# A nanobody against ribosomal protein bL12

A single phenylalanine, set among leucines and charged side chains, was the only aromatic residue in the site this nanobody addressed. The target was large ribosomal subunit protein bL12 from Candidatus Hepatoplasma crinochetorum.

Target sequence: MAINIENFIKDLEEMKVADLNKLIKAIEEKFNVSAALQVSAQGQMGDGAENAEKTVVLKSPGENKLAVIKLVRDLLGLGLMEAKKFVDNGGNIKENISADEAEKVAAQFKEIGADVEIK

Starting nanobody: QVQLVESGGGSVQPGESLRLSCQASGRLSSLNVMAWYRQAPGKQRELVARIVNTSFTDYGDSAWGRFTISRDNTRNTVYLQMTSLNVEDTAVYYCNGIKAGISAGSGIEEYWGRGTQVTVSS

Backbone model:
Amino acid sequence: MAINIENFIKDLEEMKVADLNKLIKAIEEKFNVSAALQVSAQGQMGDGAENAEKTVVLKSPGENKLAVIKLVRDLLGLGLMEAKKFVDNGGNIKENISADEAEKVAAQFKEIGADVEIK
Amino acid sequence: QVQLVESGGGSVQPGESLRLSCQASGRLSSLNVMAWYRQAPGKQRELVARIVNTSFTDYGDSAWGRFTISRDNTRNTVYLQMTSLNVEDTAVYYCNGIKAGISAGSGIEEYWGRGTQVTVSS
Repeated sequence: MAINIENFIKDLEEMKVADLNKLIKAIEEKFNVSAALQVSAQGQMGDGAENAEKTVVLKSPGENKLAVIKLVRDLLGLGLMEAKKFVDNGGNIKENISADEAEKVAAQFKEIGADVEIK
Repeated sequence: QVQLVESGGGSVQPGESLRLSCQASGRLSSLNVMAWYRQAPGKQRELVARIVNTSFTDYGDSAWGRFTISRDNTRNTVYLQMTSLNVEDTAVYYCNGIKAGISAGSGIEEYWGRGTQVTVSS
């Protein structure tokens, strides 16, 4: 089982970053090495495919319900009564957005005291 | 830019059912609020049904438990299932979509379809 070093080096020189990442993941899976993979994969996967779409959920408007209603109206384009119904019920404020966008949306609600969840 | 195209309208008799479809040219999942409005001759446009994301629906008084809005993001289509139709449901039905802002004051993008005619007559 000798590896041809020259061919291996040649393959490495022609590898793209995506191919190298694929090779690393295959090696980690075969040897069941999870600690570094877990940190790097979660970071890469968080940047990559599995965490591409986030949902921001309104759990409770908190004590400043009027401010939350105004924010919901502004973000979703709802009328006053529709926004009040939404806020009273709770529900998804935004779906299918990036983690960065979800943090921005959630921060605005948290700043005025609303209880929101990013999932 | 998103285009909304309604279909499924037509002529039916009282008591019958129709299902309207609204096809989005872009990703439907990017439109946070979808709605159906209608306008009968000589009347103001009125809300029929609204769905906020996939978690909240609201209905206008005219829908009176007879209509159901749903959305299928994988098919880029919003539906309005209408049952127990009566003459008063005769109108042009419009699909409406809103892409919500990320921040307060950033603005929203609103889209309208051209409408589809529904006629209920004996």

All structures and changes in binding came from computation, and none was measured. Residues are numbered sequentially along each chain, without an antibody numbering scheme.

The site combined a helical face bearing that phenylalanine, Phe86, a strand from Gly91 to Asn96, and a nonpolar patch around Leu75, Leu76 and Leu78, flanked by the helix carrying Gln108. Each round mutated the reference, meaning the best design up to that point.

## The strand and the helical face

Once T54L+S103G was in the sequence, predicted affinity was far lower. In CDR2, Thr54 had hydrogen-bonded to the target's Glu95 through both backbone and side chain, while Ser103 in CDR3 had only grazed target Leu75 and Gln108. The variant could not be placed reliably. Leucine lacks the hydroxyl that suited Glu95, and glycine may have loosened CDR3, but the two effects were not separated.

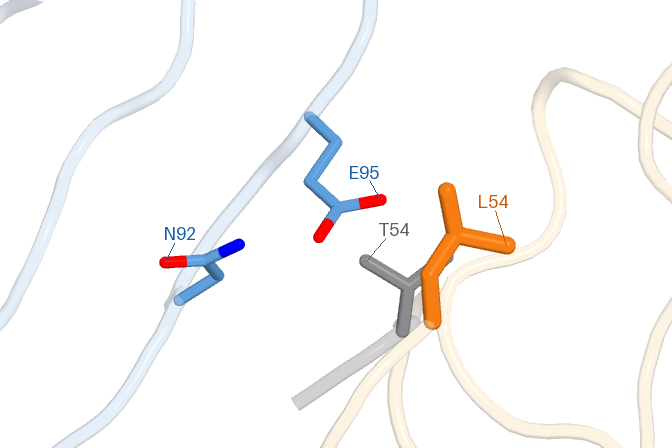
T54L near target Asn92 and Glu95, overlaid on the reference pose, with the old side chain gray, the new one orange and target residues blue. The close-ups each come from a single predicted structure, whose polar contacts are dashed; the text goes by what most predictions agree on, which may be fewer bonds.

For F56D, the computed effect on binding was strongly unfavorable. The binder's Phe56 had rested against Lys85, Phe86 and Asn89 of the target, and with aspartate no dependable pose emerged. A possible charge pair with Lys85 apparently could not replace a broad nonpolar ring.

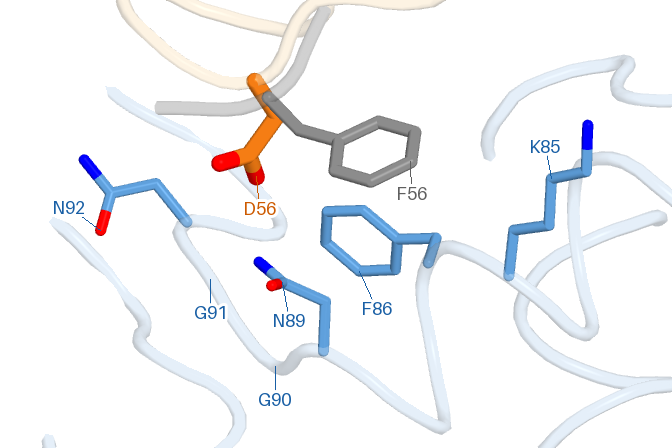
F56D overlaid on the reference pose, with target Lys85, Phe86, Asn89 and Asn92.

Owing to N32L+V33L, the modelled complex weakened greatly. In CDR1, Asn32 had hydrogen-bonded to the target's Lys94, and Val33 had lain against target Leu76 and Leu78. The variant's placement was uncertain. Losing the polar partner for the lysine, crowding the leucine patch, or both could have been responsible.

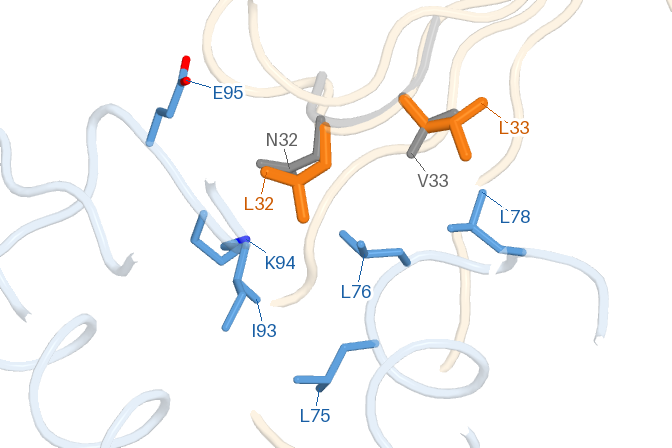
N32L+V33L overlaid on the reference pose, with target Leu76, Leu78 and Lys94.

The binder bearing S29N was predicted to engage the target about as tightly as the reference. Serine and asparagine at this CDR1 position both leaned on the target's Asn96, so the larger amide seemed to add nothing useful. The reference was kept.

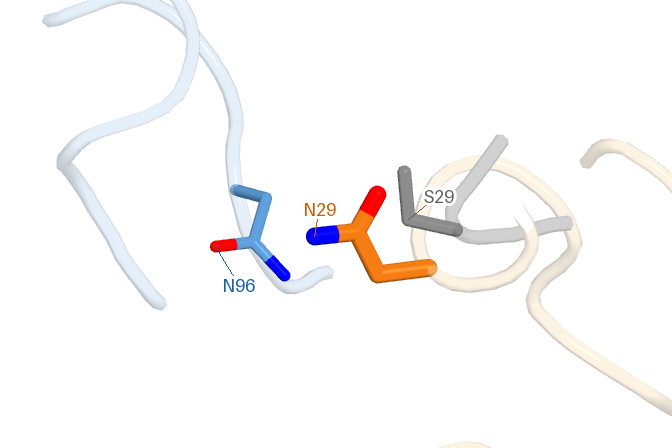
S29N beside target Asn96.

If tested, S55Y+A100W would be expected to come out far behind the reference. The binder's Ser55 had hydrogen-bonded to the backbone of target Asn92. Ala100, in CDR3, had touched target Leu76 while its backbone bonded to Lys94. Large rings may not have fitted where these small residues approached so closely, though the lack of a trustworthy pose left that open.

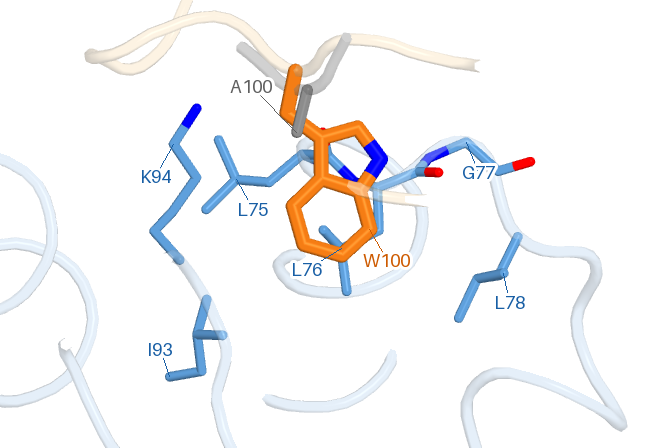
A100W overlaid on the reference pose, with target Leu75, Leu76, Leu78 and Lys94.

In the S55D+I98R variant, the predicted interaction was roughly preserved. Asp55 gave up the serine's bond to target Asn92 and found no lasting partner. In CDR3, Arg98 bonded to the backbone of target Gly77, which the isoleucine had only skimmed. The binder's Val52 and Ala100 gained contacts with target Leu76 and Leu75, respectively, and its Gly101 switched a backbone bond from Leu75 to Lys94. Gains and losses may have cancelled, and neither mutation was retained.

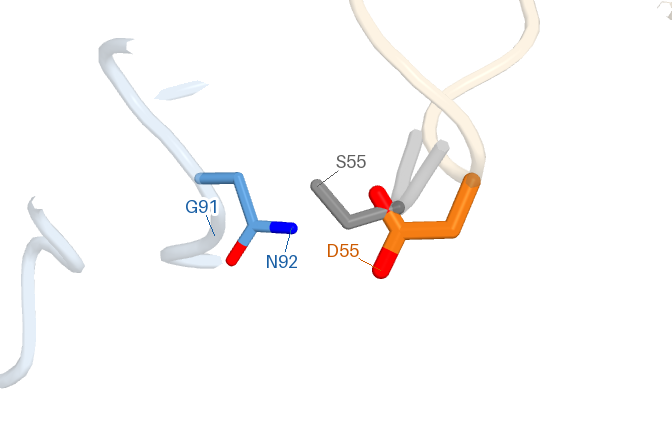
S55D beside target Gly91 and Asn92.

## The CDR loops and the rim of the site

With D58G+G101Y in place, computed affinity was lower. The binder's Asp58 had formed a salt bridge with target Lys85, although it also sat near the like-charged Glu82. Gly101 had made a backbone hydrogen bond with target Leu75. No convincing pose was found, so the cost could have come from removing the salt bridge or from forcing a ring into a close backbone contact.

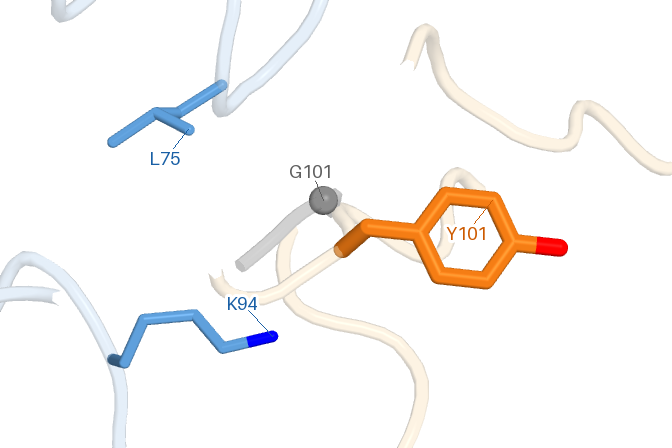
G101Y overlaid on the reference pose, with target Leu75 and Lys94.

The predicted effect of F56L+I102P on binding was very unfavorable. Leucine removed the ring that had faced target Phe86. Proline replaced a CDR3 isoleucine that had nestled against target Glu101, Lys104 and Val105 and bonded through its backbone to Gln108. The complex could not be modelled with certainty. Proline restricts the backbone and lacks an amide hydrogen, but its share of the loss was unknown.

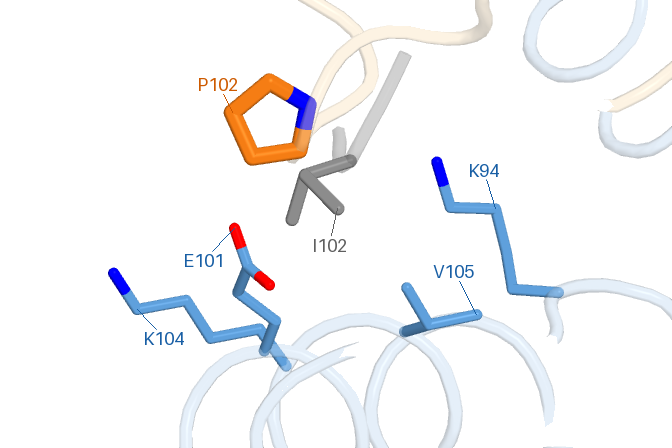
I102P overlaid on the reference pose, with target Lys94, Glu101, Lys104 and Val105.

With S29T, the modelled complex stayed about as stable as before. Threonine only brushed the target's Asn96, and the binder's Asp58 no longer sat close to target Glu82. As with asparagine, position 29 appeared to matter little, and serine stayed.

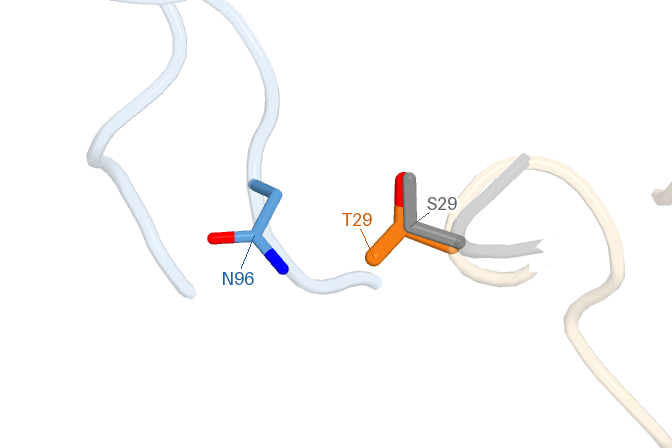
S29T beside target Asn96.

The binder carrying F56V was expected to hold the target less tightly than the reference, and its pose was unresolved. Valine kept the nonpolar character but probably lacked the reach to cover target Lys85, Phe86 and Asn89. Together with the aspartate and leucine variants, this suggested that the large ring itself mattered.

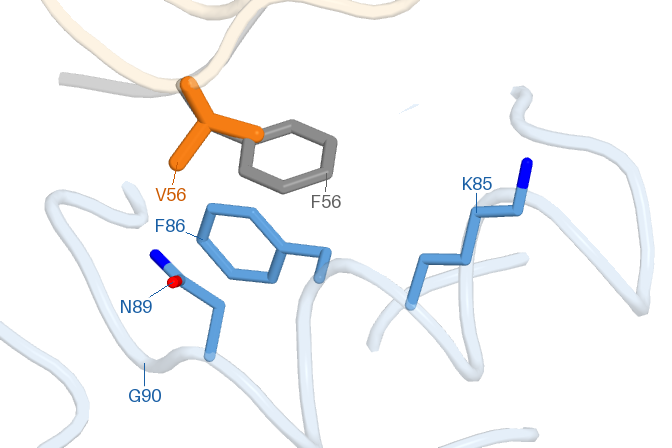
F56V overlaid on the reference pose, with target Lys85, Phe86 and Asn89.

T54S+A104P was predicted to come out far ahead of the reference, and replaced it. Ser54 kept both hydrogen bonds to target Glu95 while shedding the threonine's packing contact. In CDR3, Pro104 traded the alanine's backbone bond to target Gln108 for contact with Leu71 and Asp74.

The binder's Asn32 and Val52 also reached target Leu76, Gly101 moved its bond from Leu75 to Lys94, and Asp58 drew away from Glu82. Proline may have stiffened the loop while adding nonpolar contact, but neither mutation was tried alone.

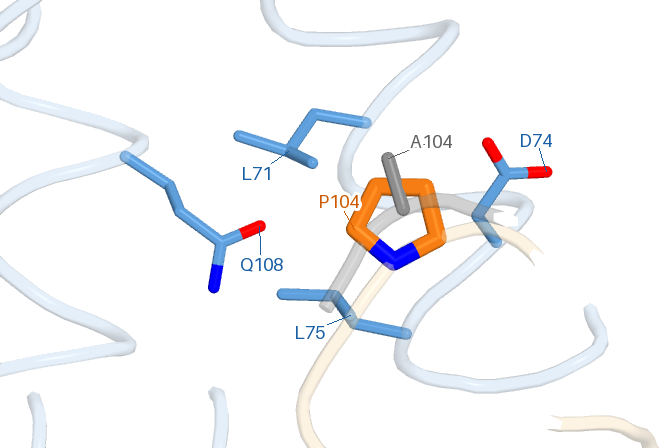
A104P with target Leu71, Asp74, Leu75 and Gln108.

## The leucine patch and its surroundings

In the A100S+I102L variant, the computed interaction was weakened. Ser100 kept its backbone bond to target Lys94, but exchanged the alanine's nonpolar contacts with Leu75 and Leu76 for a hydrogen bond to the Leu75 backbone. Leu102 reproduced the isoleucine's contacts. The binder's Val33 and Val52 lost touch with target Leu76, and Ile98 with Gly77. The new bond probably did not repay the thinner nonpolar cover, although the leucine may also have contributed.

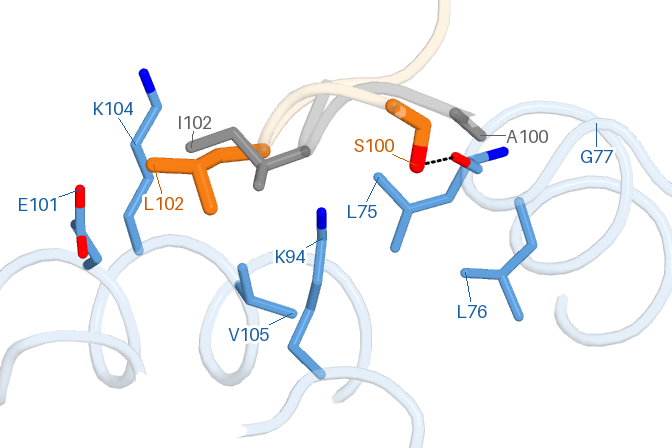
A100S+I102L with target Leu75, Leu76, Lys94, Glu101 and Val105.

Once N32D+S103Y was introduced, predicted affinity rose, and this design became the reference. Asp32 turned the hydrogen bond with target Lys94 into a salt bridge and still touched Leu76. Tyr103 lay against target Gln108, which the serine had scarcely reached, and the binder's Gly105 gained a backbone bond with Asp74. The added charge pair, the larger surface or both seemed to outweigh lost contacts of binder Val33 with Leu76 and of Val52 with Leu76 and Leu78.

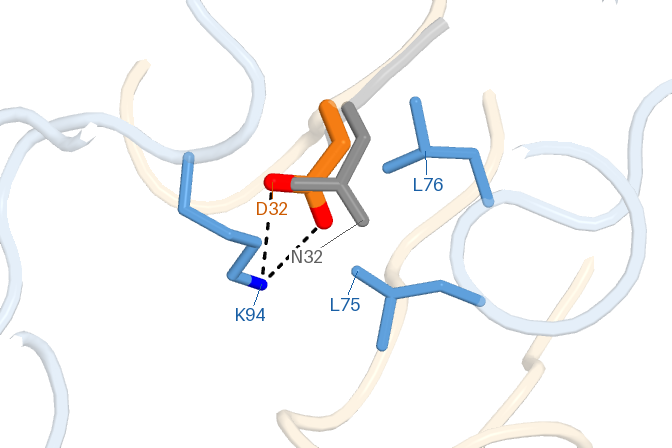
N32D with target Leu75, Leu76 and Lys94.

For D32F+S55T, the modelled effect on binding was sharply unfavorable. Phe32 still touched target Lys94 but lost the salt bridge and the Leu76 contact. Thr55 kept the bond to the target's Asn92 backbone but no longer met Gly91. The missing charge was the likelier cause, in keeping with the earlier leucine variant at position 32, though both came with a second mutation.

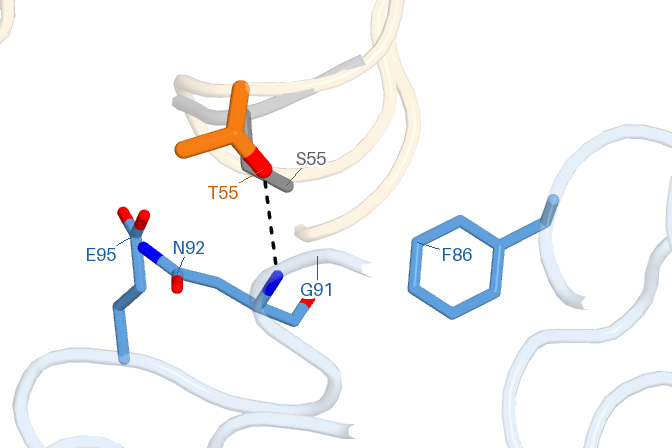
S55T with target Phe86, Gly91, Asn92 and Glu95.

Owing to R27I, the predicted complex strengthened, and the mutation was carried forward. Arg27 in CDR1 had formed a salt bridge with the target's Glu53, outside the main site, whereas isoleucine made no persistent contact. The binder's Val52, Ile98 and Ala100 regained contact with target Leu76, Gly77 and Leu75, respectively, while Gly105 lost its bond to Asp74. Local contacts did not explain the gain. Releasing the outlying bridge may have let the binder settle onto the leucines.

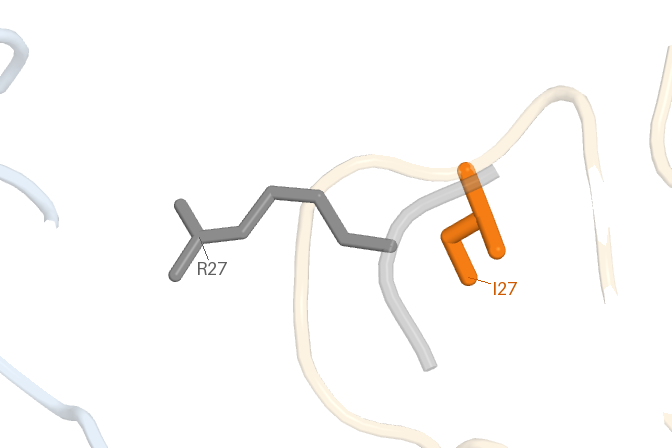
R27I, with the earlier binder overlaid on the new pose and no target residue near enough to draw.

The binder bearing V33Y+I108Y was predicted to engage the target far less tightly than the reference. Tyr33 only glanced off target Leu76, where valine had met both Leu76 and Leu78. In CDR3, Tyr108 lost the isoleucine's contact with target Gly77. The binder's Ser55 and Ala100 also parted from target Gly91 and Leu75, respectively. One or both rings were probably too bulky for this surface.

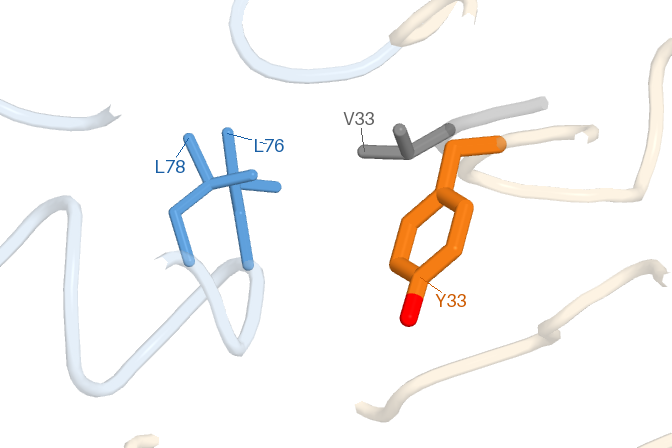
V33Y with target Leu76 and Leu78.

## The assembled interface

The best design carried R27I+N32D+T54S+S103Y+A104P. It was predicted to bind far better than the starting nanobody, and its interface was modelled with confidence.

Final nanobody: QVQLVESGGGSVQPGESLRLSCQASGILSSLDVMAWYRQAPGKQRELVARIVNSSFTDYGDSAWGRFTISRDNTRNTVYLQMTSLNVEDTAVYYCNGIKAGIYPGSGIEEYWGRGTQVTVSS

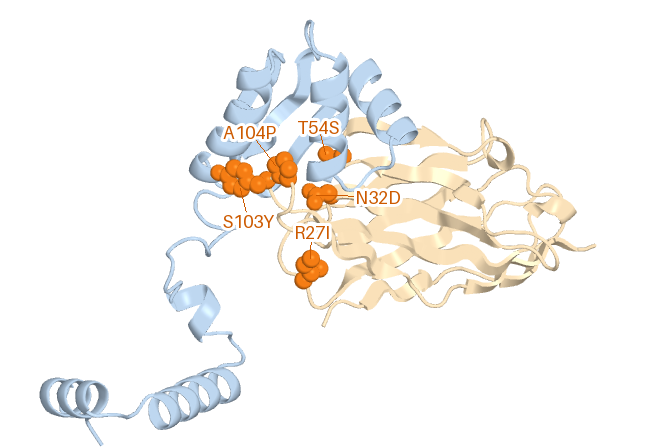
The final complex, with the target pale blue, the binder pale orange and side chains that differ from the start as orange spheres.

## What the target asked of a binder

On the helical face, the predictions favored phenylalanine at binder position 56, against target Lys85, Phe86 and Asn89, with Asp58 alongside to pair with Lys85. Along the target's strand they favored small polar residues: Asp32 for Lys94, Ser54 for Glu95, and Asn53 and Ser55 for the Asn92 backbone.

Over the leucine patch, the preferred binder residues were compact and nonpolar, namely Val33, Val52, Ala100 and Pro104, with Gly101 allowing a close backbone approach. Ile102 and Tyr103 covered the target helix around Lys104 and Gln108. Binder position 29 tolerated small polar substitutions, and position 27 did better with isoleucine than with a salt-bridging arginine.

The predictions argued against shrinking Phe56, placing nonpolar residues at binder positions 32 or 54, and adding bulk at 33, 100, 101 or 108. Only the case for Phe56 among these rested on single mutations, so the other cautions were less certain. Throughout, an extra hydrogen bond or salt bridge was not enough by itself to raise predicted affinity.